# Side-chain changes at a nanobody interface with the thioesterase YigI

A leucine in the short N-terminal helix of YigI, a medium/long-chain acyl-CoA thioesterase from Actinomycetota, lay where the framework, CDR2 and CDR3 of a designed nanobody converged. All structures and binding effects described here were predicted by computation, and none was measured.

Target sequence: MLDLLAEPPSALDAAVGLSAVELLEGAVVLRLDPTATARGGDDPRPFLHGGVLATCVDTAGWYAVAHASPGTWVAVDLRCDFLRLAAPGPHRVVARCLRAGRTLAVADVEIAPWDEPDRLTAVGRIQFARVSDSSPV

Starting nanobody: QVKLEESGGGLVQAGRSLRLSCAASEHNSSLLGMGWFRQAPGKERESVAVIYGFTGSTSYADSVKGRFTISRDNAKKTLYLQMNSLKPEDTAVYYCAAKKSLLKPIDSWGQGTQVTVSS

The predicted pose of the binder on its target:
């Protein structure tokens, strides 16, 4: 099995169950298979932690920007709008790079249950700045 | 399934260099990743070098670090392995491999190219 050819997730992404799984036309697709760490609250109504959904926006947005314009990108602003309570279960995280200029990049991210892509759980927008030491060579 | 064809193998004296090429049916940046693997006689196939499609970052087996360099030319749909300071222990069949999606169990392999390093 050649799964080792896929880029390994960061420690945080692995801890919450987030991985990049596919490149579609114009988008990067990640899958969130939530771990125990990803769940919010200790009551009998388990749902995904809102910070994990924001992590999805950060990671997926970064993949979209880095793919569109290779370089070192650091996040400078992130907005996540939580539209529905996130049931425990797999989620689809789809990111599109809206623009990757010389110094700034912007990506949009949509999060939905894996099997219900039109039923958005959250949406986000993230901006990145290019580190000035990154040279085109 | 990504179609892959390796070239550039041959017989070479220890201490010398070879460059392997892998022609692919898709750009590396449209794949999760591509890599070089090798299999010596009587041994299991092992990973040598990987280049990831999203970021272009690379990973190497410890035995080849500092000597081998993986690279890509997306316009030519070609993956390279520059092998410097070759040792007899590098003698193997070298395979190009690709992975397009983690959602499907489809792995892509080339036919292999022989590298033989004489002492």
């Amino acid at each position: 099995m050649l799964d080792l050819l896929a880029e390994p997730p960061s420690a945080l992404d692995a801890a919450v169950g987030l991985s990049a799984v596919e490149l579609l036309e114009g988008a990067v697709v990640l899958r969130l298979d939530p771990t125990a760490t990803a769940r919010g609250g200790d009551d009998p109504r388990p749902f995904l932690h809102g910070g994990v959904l924001a992590t999805c926006v950060d990671t997926a947005g970064w993949y979209a920007v880095a793919h569109a314009s290779p370089g070192t990108w650091v996040a400078v602003d992130l907005r996540c709008d939580f539209l529905r309570l996130a049931a425990p279960g797999p989620h689809r995280v789809v990111a599109r790079c809206l623009r990757a200029g010389r110094t700034l990049a912007v990506a949009d991210v949509e999060i939905a249950p894996w099997d219900e892509p039109d039923r958005l759980t959250a949406v986000g927008r993230i901006q990145f700045a290019r580190v000035s030491d990154s040279s085109p060579v | 399934q990504v179609k892959l064809e390796e070239s550039g193998g041959g017989l070479v004296q220890a201490g010398r260099s070879l460059r392997l090429s892998c022609a692919a049916s898709e750009h590396n940046s449209s794949l999760l990743g591509m890599g070089w693997f090798r299999q010596a006689p009587g041994k299991e196939r092992e990973s040598v070098a990987v280049i990831y499609g999203f970021t272009g970052s690379t990973s190497y087996a410890d035995s080849v670090k500092g000597r081998f360099t993986i690279s890509r030319d997306n316009a030519k749909k070609t993956l390279y392995l520059q092998m410097n300071s070759l040792k007899p222990e590098d003698t193997a069949v070298y395979y190009c491999a690709a992975k397009k999606s983690l959602l499907k169990p489809i792995d892509s392999w080339g036919q292999g190219t022989q590298v033989t390093v004489s002492s």

Numbering is sequential along each chain and follows no antibody scheme. The site comprised the target segment around that leucine, L5, a strand spanning A20 to L23, and a helix bearing W62, Y63 and H67. In each round, a script made changes to the best nanobody so far, termed the reference.

## The N-terminal helix and neighbouring strand

In round 1, A97->Y with K99->W scored far below the reference. Binder A97 had rested against target L2, while K99 had touched L2 and L5 and formed a salt bridge with D3. The variant could not be placed reliably, so crowding by the new rings and loss of the charge pair were only possible explanations.

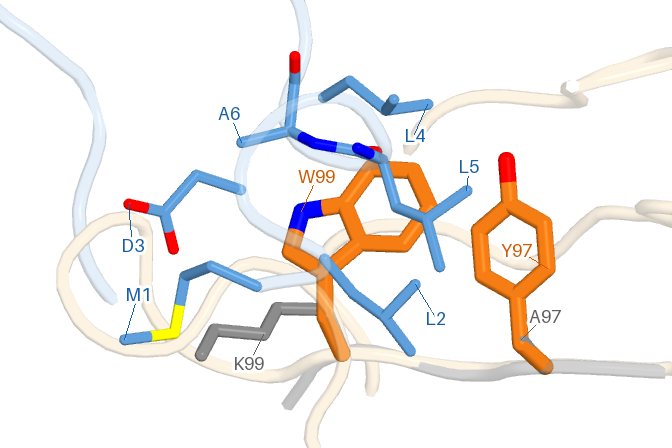
K99->W and A97->Y are overlaid on the earlier pose near target L2, D3 and L5, with old side chains gray, new ones orange and target residues blue. The close-ups each come from a single predicted structure, whose polar contacts are dashed; the discussion ignores those that don't recur across predictions.

Round 2 combined L31->I, L32->Y and K104->E and was predicted to be severely damaging. Of these binder residues, only L32 had made steady contact, against target A6 and V21. Tyrosine may have been too large for that small nonpolar patch, but no dependable pose emerged to support this.

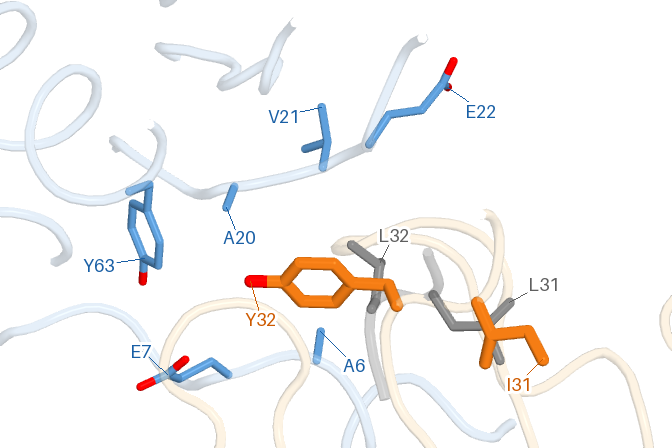
L32->Y and L31->I are overlaid on the earlier pose beside target A6, V21 and E22.

In round 3, Y52->F, F54->L and K99->R were together predicted to be advantageous and were carried forward. Binder F52 still lay along target L5 to P8. L54 gave up target A20, kept L23, V28 and Y63, and added a backbone hydrogen bond to H67. R99 retained target L5 but lacked the L2 contact and D3 salt bridge in this model. The smaller residue at 54 may have seated CDR2 better, although no change was isolated.

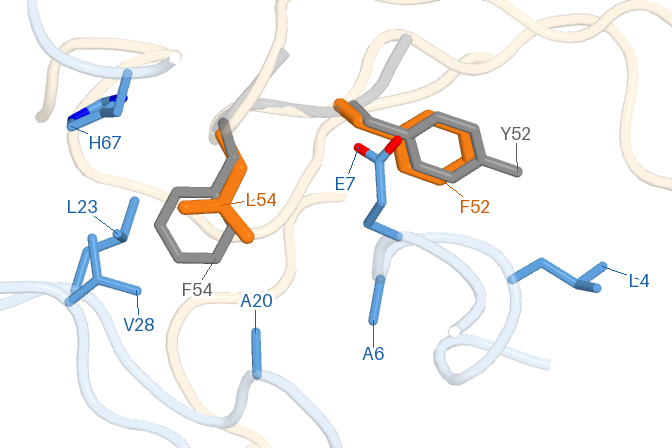
F54->L and Y52->F are shown with target A6, E7, L23, V28 and H67.

Round 4 introduced S29->A, G35->H and L103->E, which scored far below the new reference. Binder S29 had hydrogen-bonded through its backbone to target H67, G35 had grazed L5, and L103 had covered V21 and W114. The variant's position was uncertain. A carboxylate on that nonpolar surface or a ring beside target L5 could each have been costly.

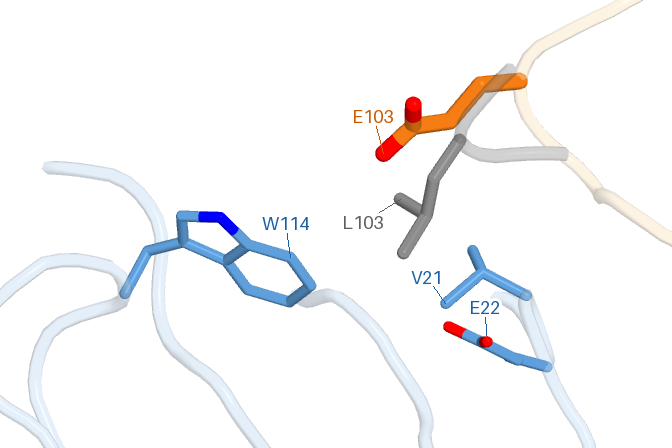
L103->E is superimposed on the earlier pose near target V21, E22 and W114.

The round 5 pair, L102->W and D107->V, was predicted to be highly damaging. Binder L102 had nestled against target A6 and V21, with a main-chain hydrogen bond to V21, and D107 had touched L2. No reliable complex was obtained. The bulky indole may have hindered the close approach that backbone pairing requires.

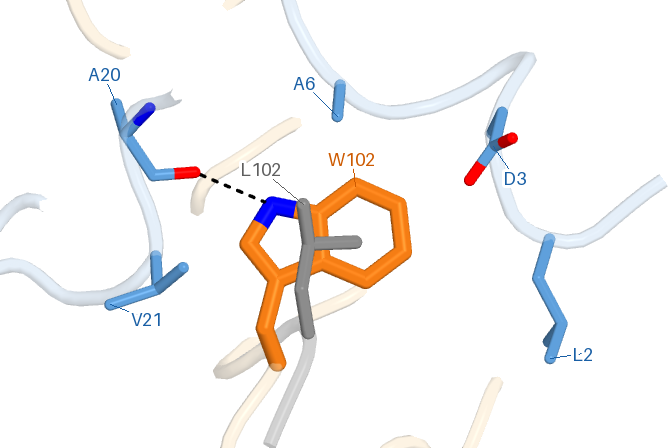
L102->W is shown beside target D3, A6, A20 and V21.

In round 6, L102->M with D107->F scored far below the reference. Binder M102 preserved the leucine's contacts and backbone bond, whereas position 107 switched from target L2 to L5. That shift cast suspicion on the phenylalanine, but a cost from the more flexible methionine could not be excluded.

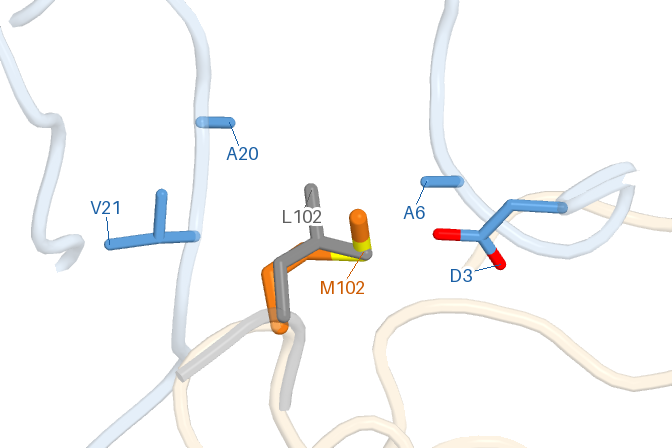
L102->M is shown with target D3, A6, A20 and V21.

## CDR1 and CDR2 around target E7, Y63 and H67

Round 7 paired S29->H with F52->R and was predicted to be tolerated, scoring about level with the reference, which was retained. Binder H29 kept the backbone bond to target H67 and added packing and further hydrogen bonding there. R52 lost target L5 but stayed against A6, E7 and P8 and hydrogen-bonded to the backbone of L4 and A6. The new polar contacts may have offset the loss of the ring at 52.

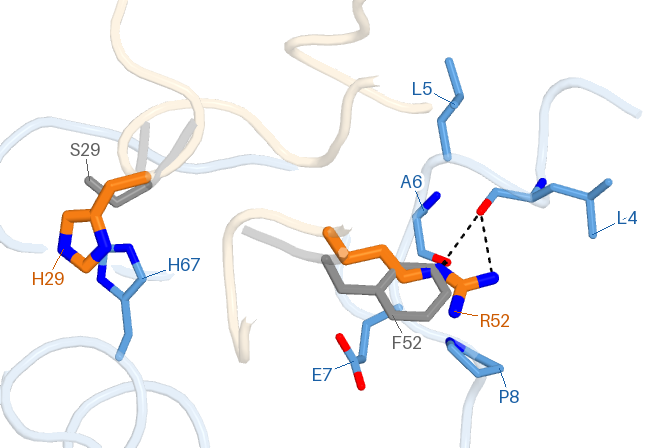
F52->R and S29->H are shown with target L4 to P8 and H67.

In round 8, F52->Y with L54->I scored above the reference and replaced it. The restored binder Y52 covered the same target stretch, L5 to P8. I54 kept target L23 and Y63 but lost V28 and the H67 backbone bond, while binder S101 gained a hydrogen bond to target E22. The β-branched isoleucine may have fitted better, but the contacts did not clearly explain the gain.

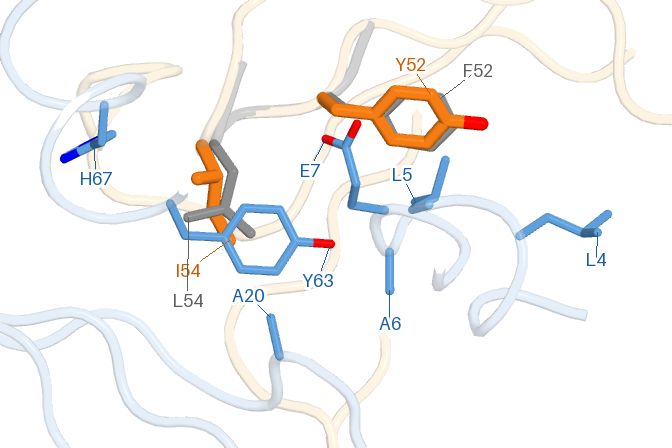
L54->I and F52->Y are shown near target L5, E7, Y63 and H67.

Round 9 brought S29->T, I54->T and R99->Y, a set predicted to be strongly damaging. In the reference, the binder's S29 backbone bonded to target H67, I54 lay against L23 and Y63, and R99 touched L5 and now formed a salt bridge with D3. The variant had no trustworthy pose. Threonine's polarity at 54 and the missing charge at 99 were both plausible liabilities.

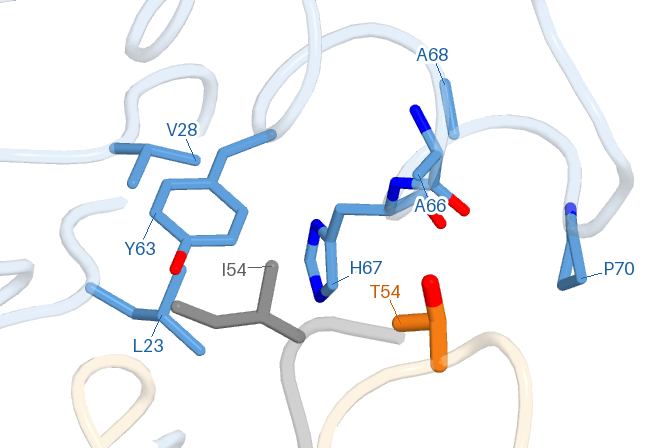
I54->T is overlaid on the earlier pose among target L23, V28, Y63 and H67.

## Backbone pairing and the surrounding side chains

G33->R with L102->I, in round 10, scored far below the reference. Both binder positions had made backbone-to-backbone hydrogen bonds, G33 with target L5 and L102 with V21. A long side chain at 33 or branching next to the backbone at 102 could have disturbed these pairings, though the complex was too uncertain to tell.

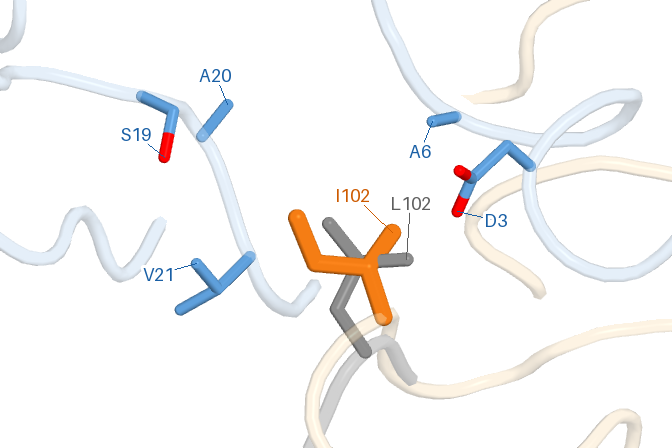
L102->I is shown beside target A6, S19, A20 and V21.

In round 11, G33->A, R99->K and L102->K were predicted to be severely damaging. Binder A33 lost the backbone bond to target L5, and K99 lost the D3 salt bridge. K102 stayed paired with target V21 and hydrogen-bonded to S19 but left A6. Framework contacts with target M1 and L2 also disappeared, suggesting that the N-terminal segment had shifted.

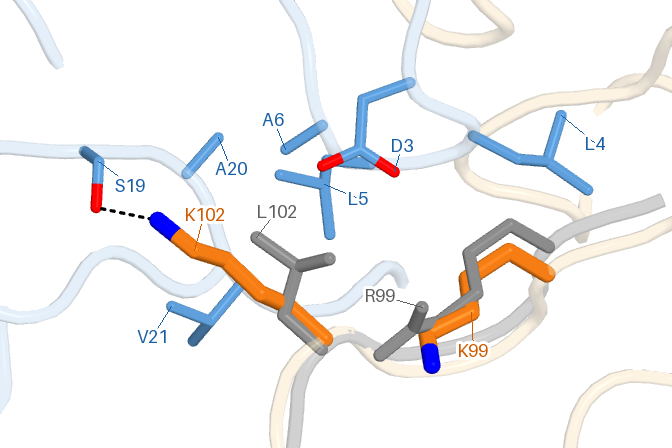
L102->K and R99->K are shown with target D3, L4, L5, S19 and V21.

Round 12 tested Y52->F with I54->F and scored far below the reference. Binder F52 kept the same partners, and F54 reached target A20 and V28 as well as L23 and Y63. However, binder F37 lost target M1 and L2, and binder R45 lost M1. Since F52 had been part of the gain in round 3, the larger ring at 54 was the likelier cause, despite its broader local packing.

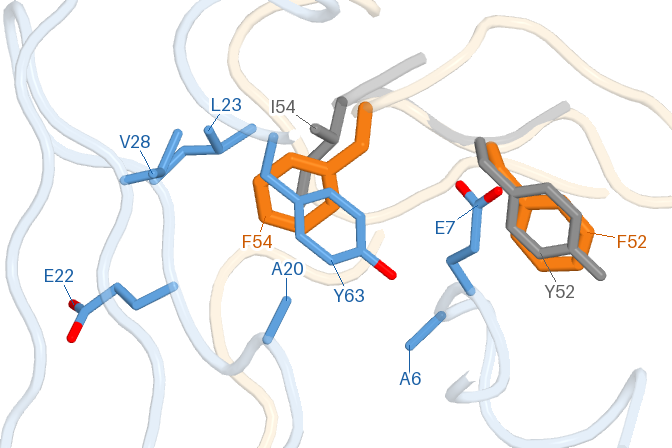
I54->F and Y52->F are shown among target E7, A20, L23, V28 and Y63.

T55->K and L103->K, in round 13, were predicted to be highly damaging. Binder K55 exchanged a hydrogen bond to target E7 for a salt bridge and lost Y63. K103 formed a salt bridge with target E22 but left V21 and W114 and approached the like-charged target R92. Framework contacts with target M1 were lost again. The new charge pairs apparently did not repay the lost nonpolar packing.

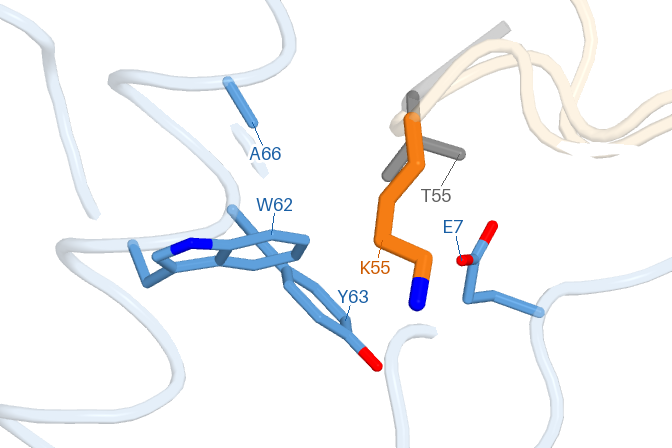
T55->K is shown with target E7, W62, Y63 and A66.

## The surface facing target L5 and the CDR3 edge

In round 14, the combination of L32->V, G35->Y and Y52->W scored far below the reference. Binder L32 had touched target A6, V21 and E22, G35 had sat at the margin of L5, and Y52 had lined L5 to P8. No credible binding geometry was found. Larger rings may have crowded target L5, while valine offered less reach toward the strand.

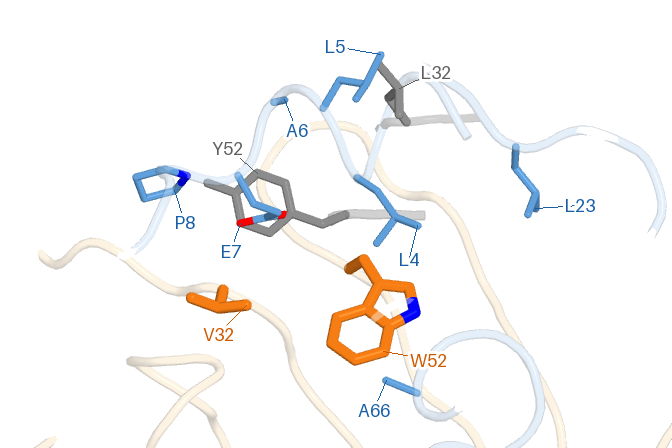
Y52->W and L32->V are shown near target L5, A6, E7, P8 and L23.

Round 15 joined G33->I to V50->I and was predicted to be very damaging. Both binder residues had engaged target L5, G33 through its backbone and V50 through its side chain. The variant could not be positioned with confidence, but the added bulk may have filled space that the target leucine needed.

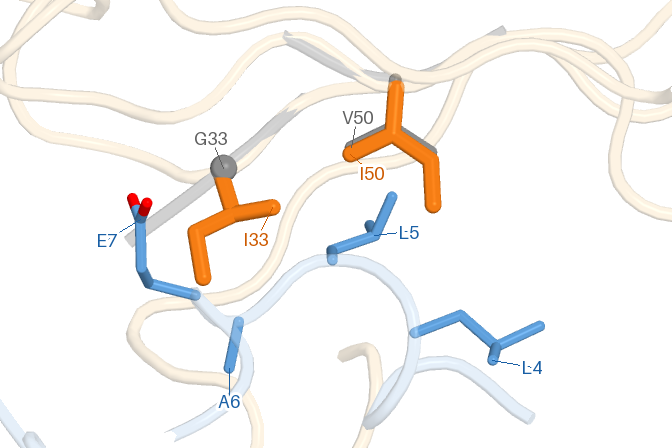
G33->I and V50->I are superimposed on the earlier pose beside target L4 to E7.

In round 16, G33->A with R99->K scored far below the reference. Binder A33 only brushed target L5, without the backbone bond, and K99 held neither D3 nor L5. This repeated round 11 with L102 intact, so the pair alone sufficed for a large predicted loss. Because lysine at 99 had reached target D3 in the starting design, the added methyl at 33 was the stronger suspect.

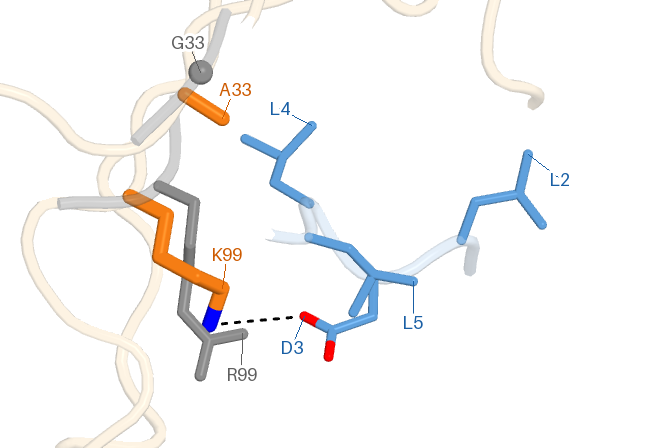
R99->K and G33->A are shown with target L2, D3, L4 and L5.

The round 17 changes, G53->L, A98->N and L102->D, were predicted to be severely damaging. Binder positions 53 and 98 made only glancing contacts before and after. D102 lost the leucine's packing on target A6 and V21 along with the backbone bond, consistent with a short, charged side chain being unsuited to that patch. Binder L32 also lost target A6, and F37 lost L2, so the disruption extended beyond CDR3.

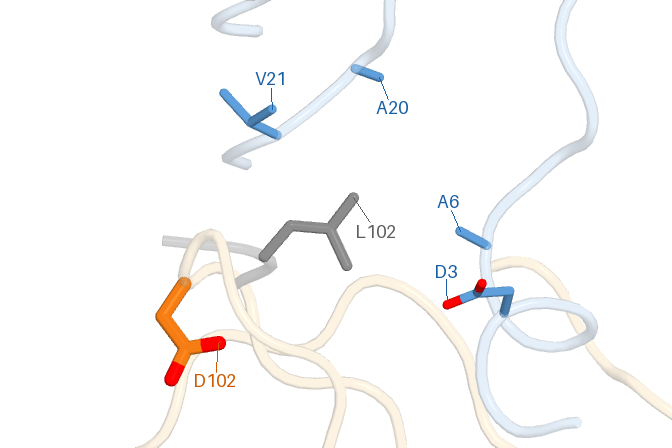
L102->D is shown beside target D3, A6, A20 and V21.

In round 18, V50->A, A98->I and L103->N scored far below the reference. Binder A50 scarcely reached target L5, and position 98 remained peripheral. N103 left target V21 and E22 and merely skimmed W114. Reduced nonpolar coverage at 50 and 103 was a reasonable explanation, although their shares could not be separated.

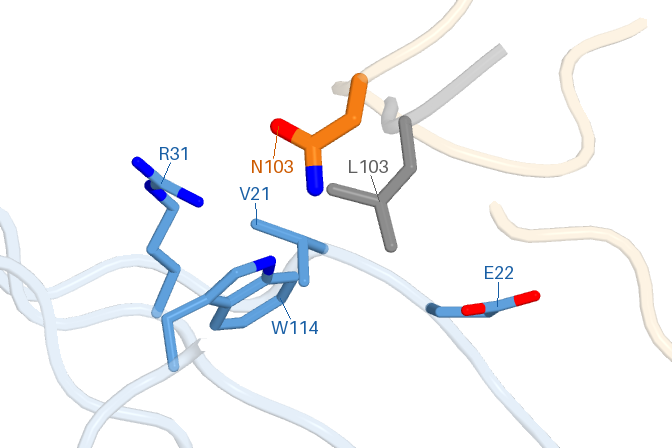
L103->N is shown with target V21, E22, R31 and W114.

## The assembled interface

The best design was the round 8 variant, which scored far above the start and had a confidently predicted interface. Its net changes were F54->I and K99->R, since position 52 had returned to tyrosine.

Final nanobody: QVKLEESGGGLVQAGRSLRLSCAASEHNSSLLGMGWFRQAPGKERESVAVIYGITGSTSYADSVKGRFTISRDNAKKTLYLQMNSLKPEDTAVYYCAARKSLLKPIDSWGQGTQVTVSS

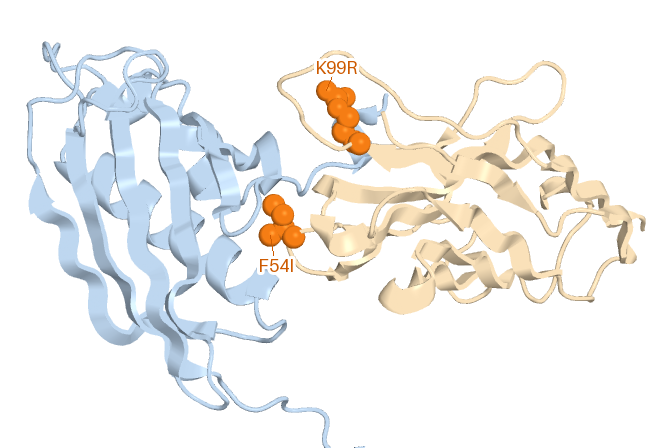
The whole final complex is shown with the target pale blue, the binder pale orange and the side chains that differ from the start as orange spheres.

The predictions favored a binder that cradled the target's N-terminal segment. Binder F37, R45, D107 and W109 covered target M1 and L2 between them, while F37, V50 and Y52 surrounded L5. Glycine at binder position 33 paired with the L5 backbone, and arginine at 99 offered both a long aliphatic stem to L5 and a positive charge to D3. Position 52 accommodated tyrosine or phenylalanine, and arginine when accompanied by H29.

Elsewhere, the models preferred medium-sized aliphatic side chains on the binder: isoleucine at 54 against target L23 and Y63, leucines at 32 and 102 against A6 and V21, and leucine at 103 against V21 and W114. Hydrogen bonds framed this packing, running from binder T55 and S57 to target E7, from S101 to E22, and from the backbones of S29 and L102 to H67 and V21, respectively.

The predictions argued against adding bulk at binder positions 33, 35 and 97, placing aromatic rings at 54 or 99, and replacing L102 or L103 with polar or charged residues. These preferences were inferred from changes made in combination. Extra local packing or a new salt bridge did not ensure a better prediction, particularly when the framework lost contact with the target's N terminus.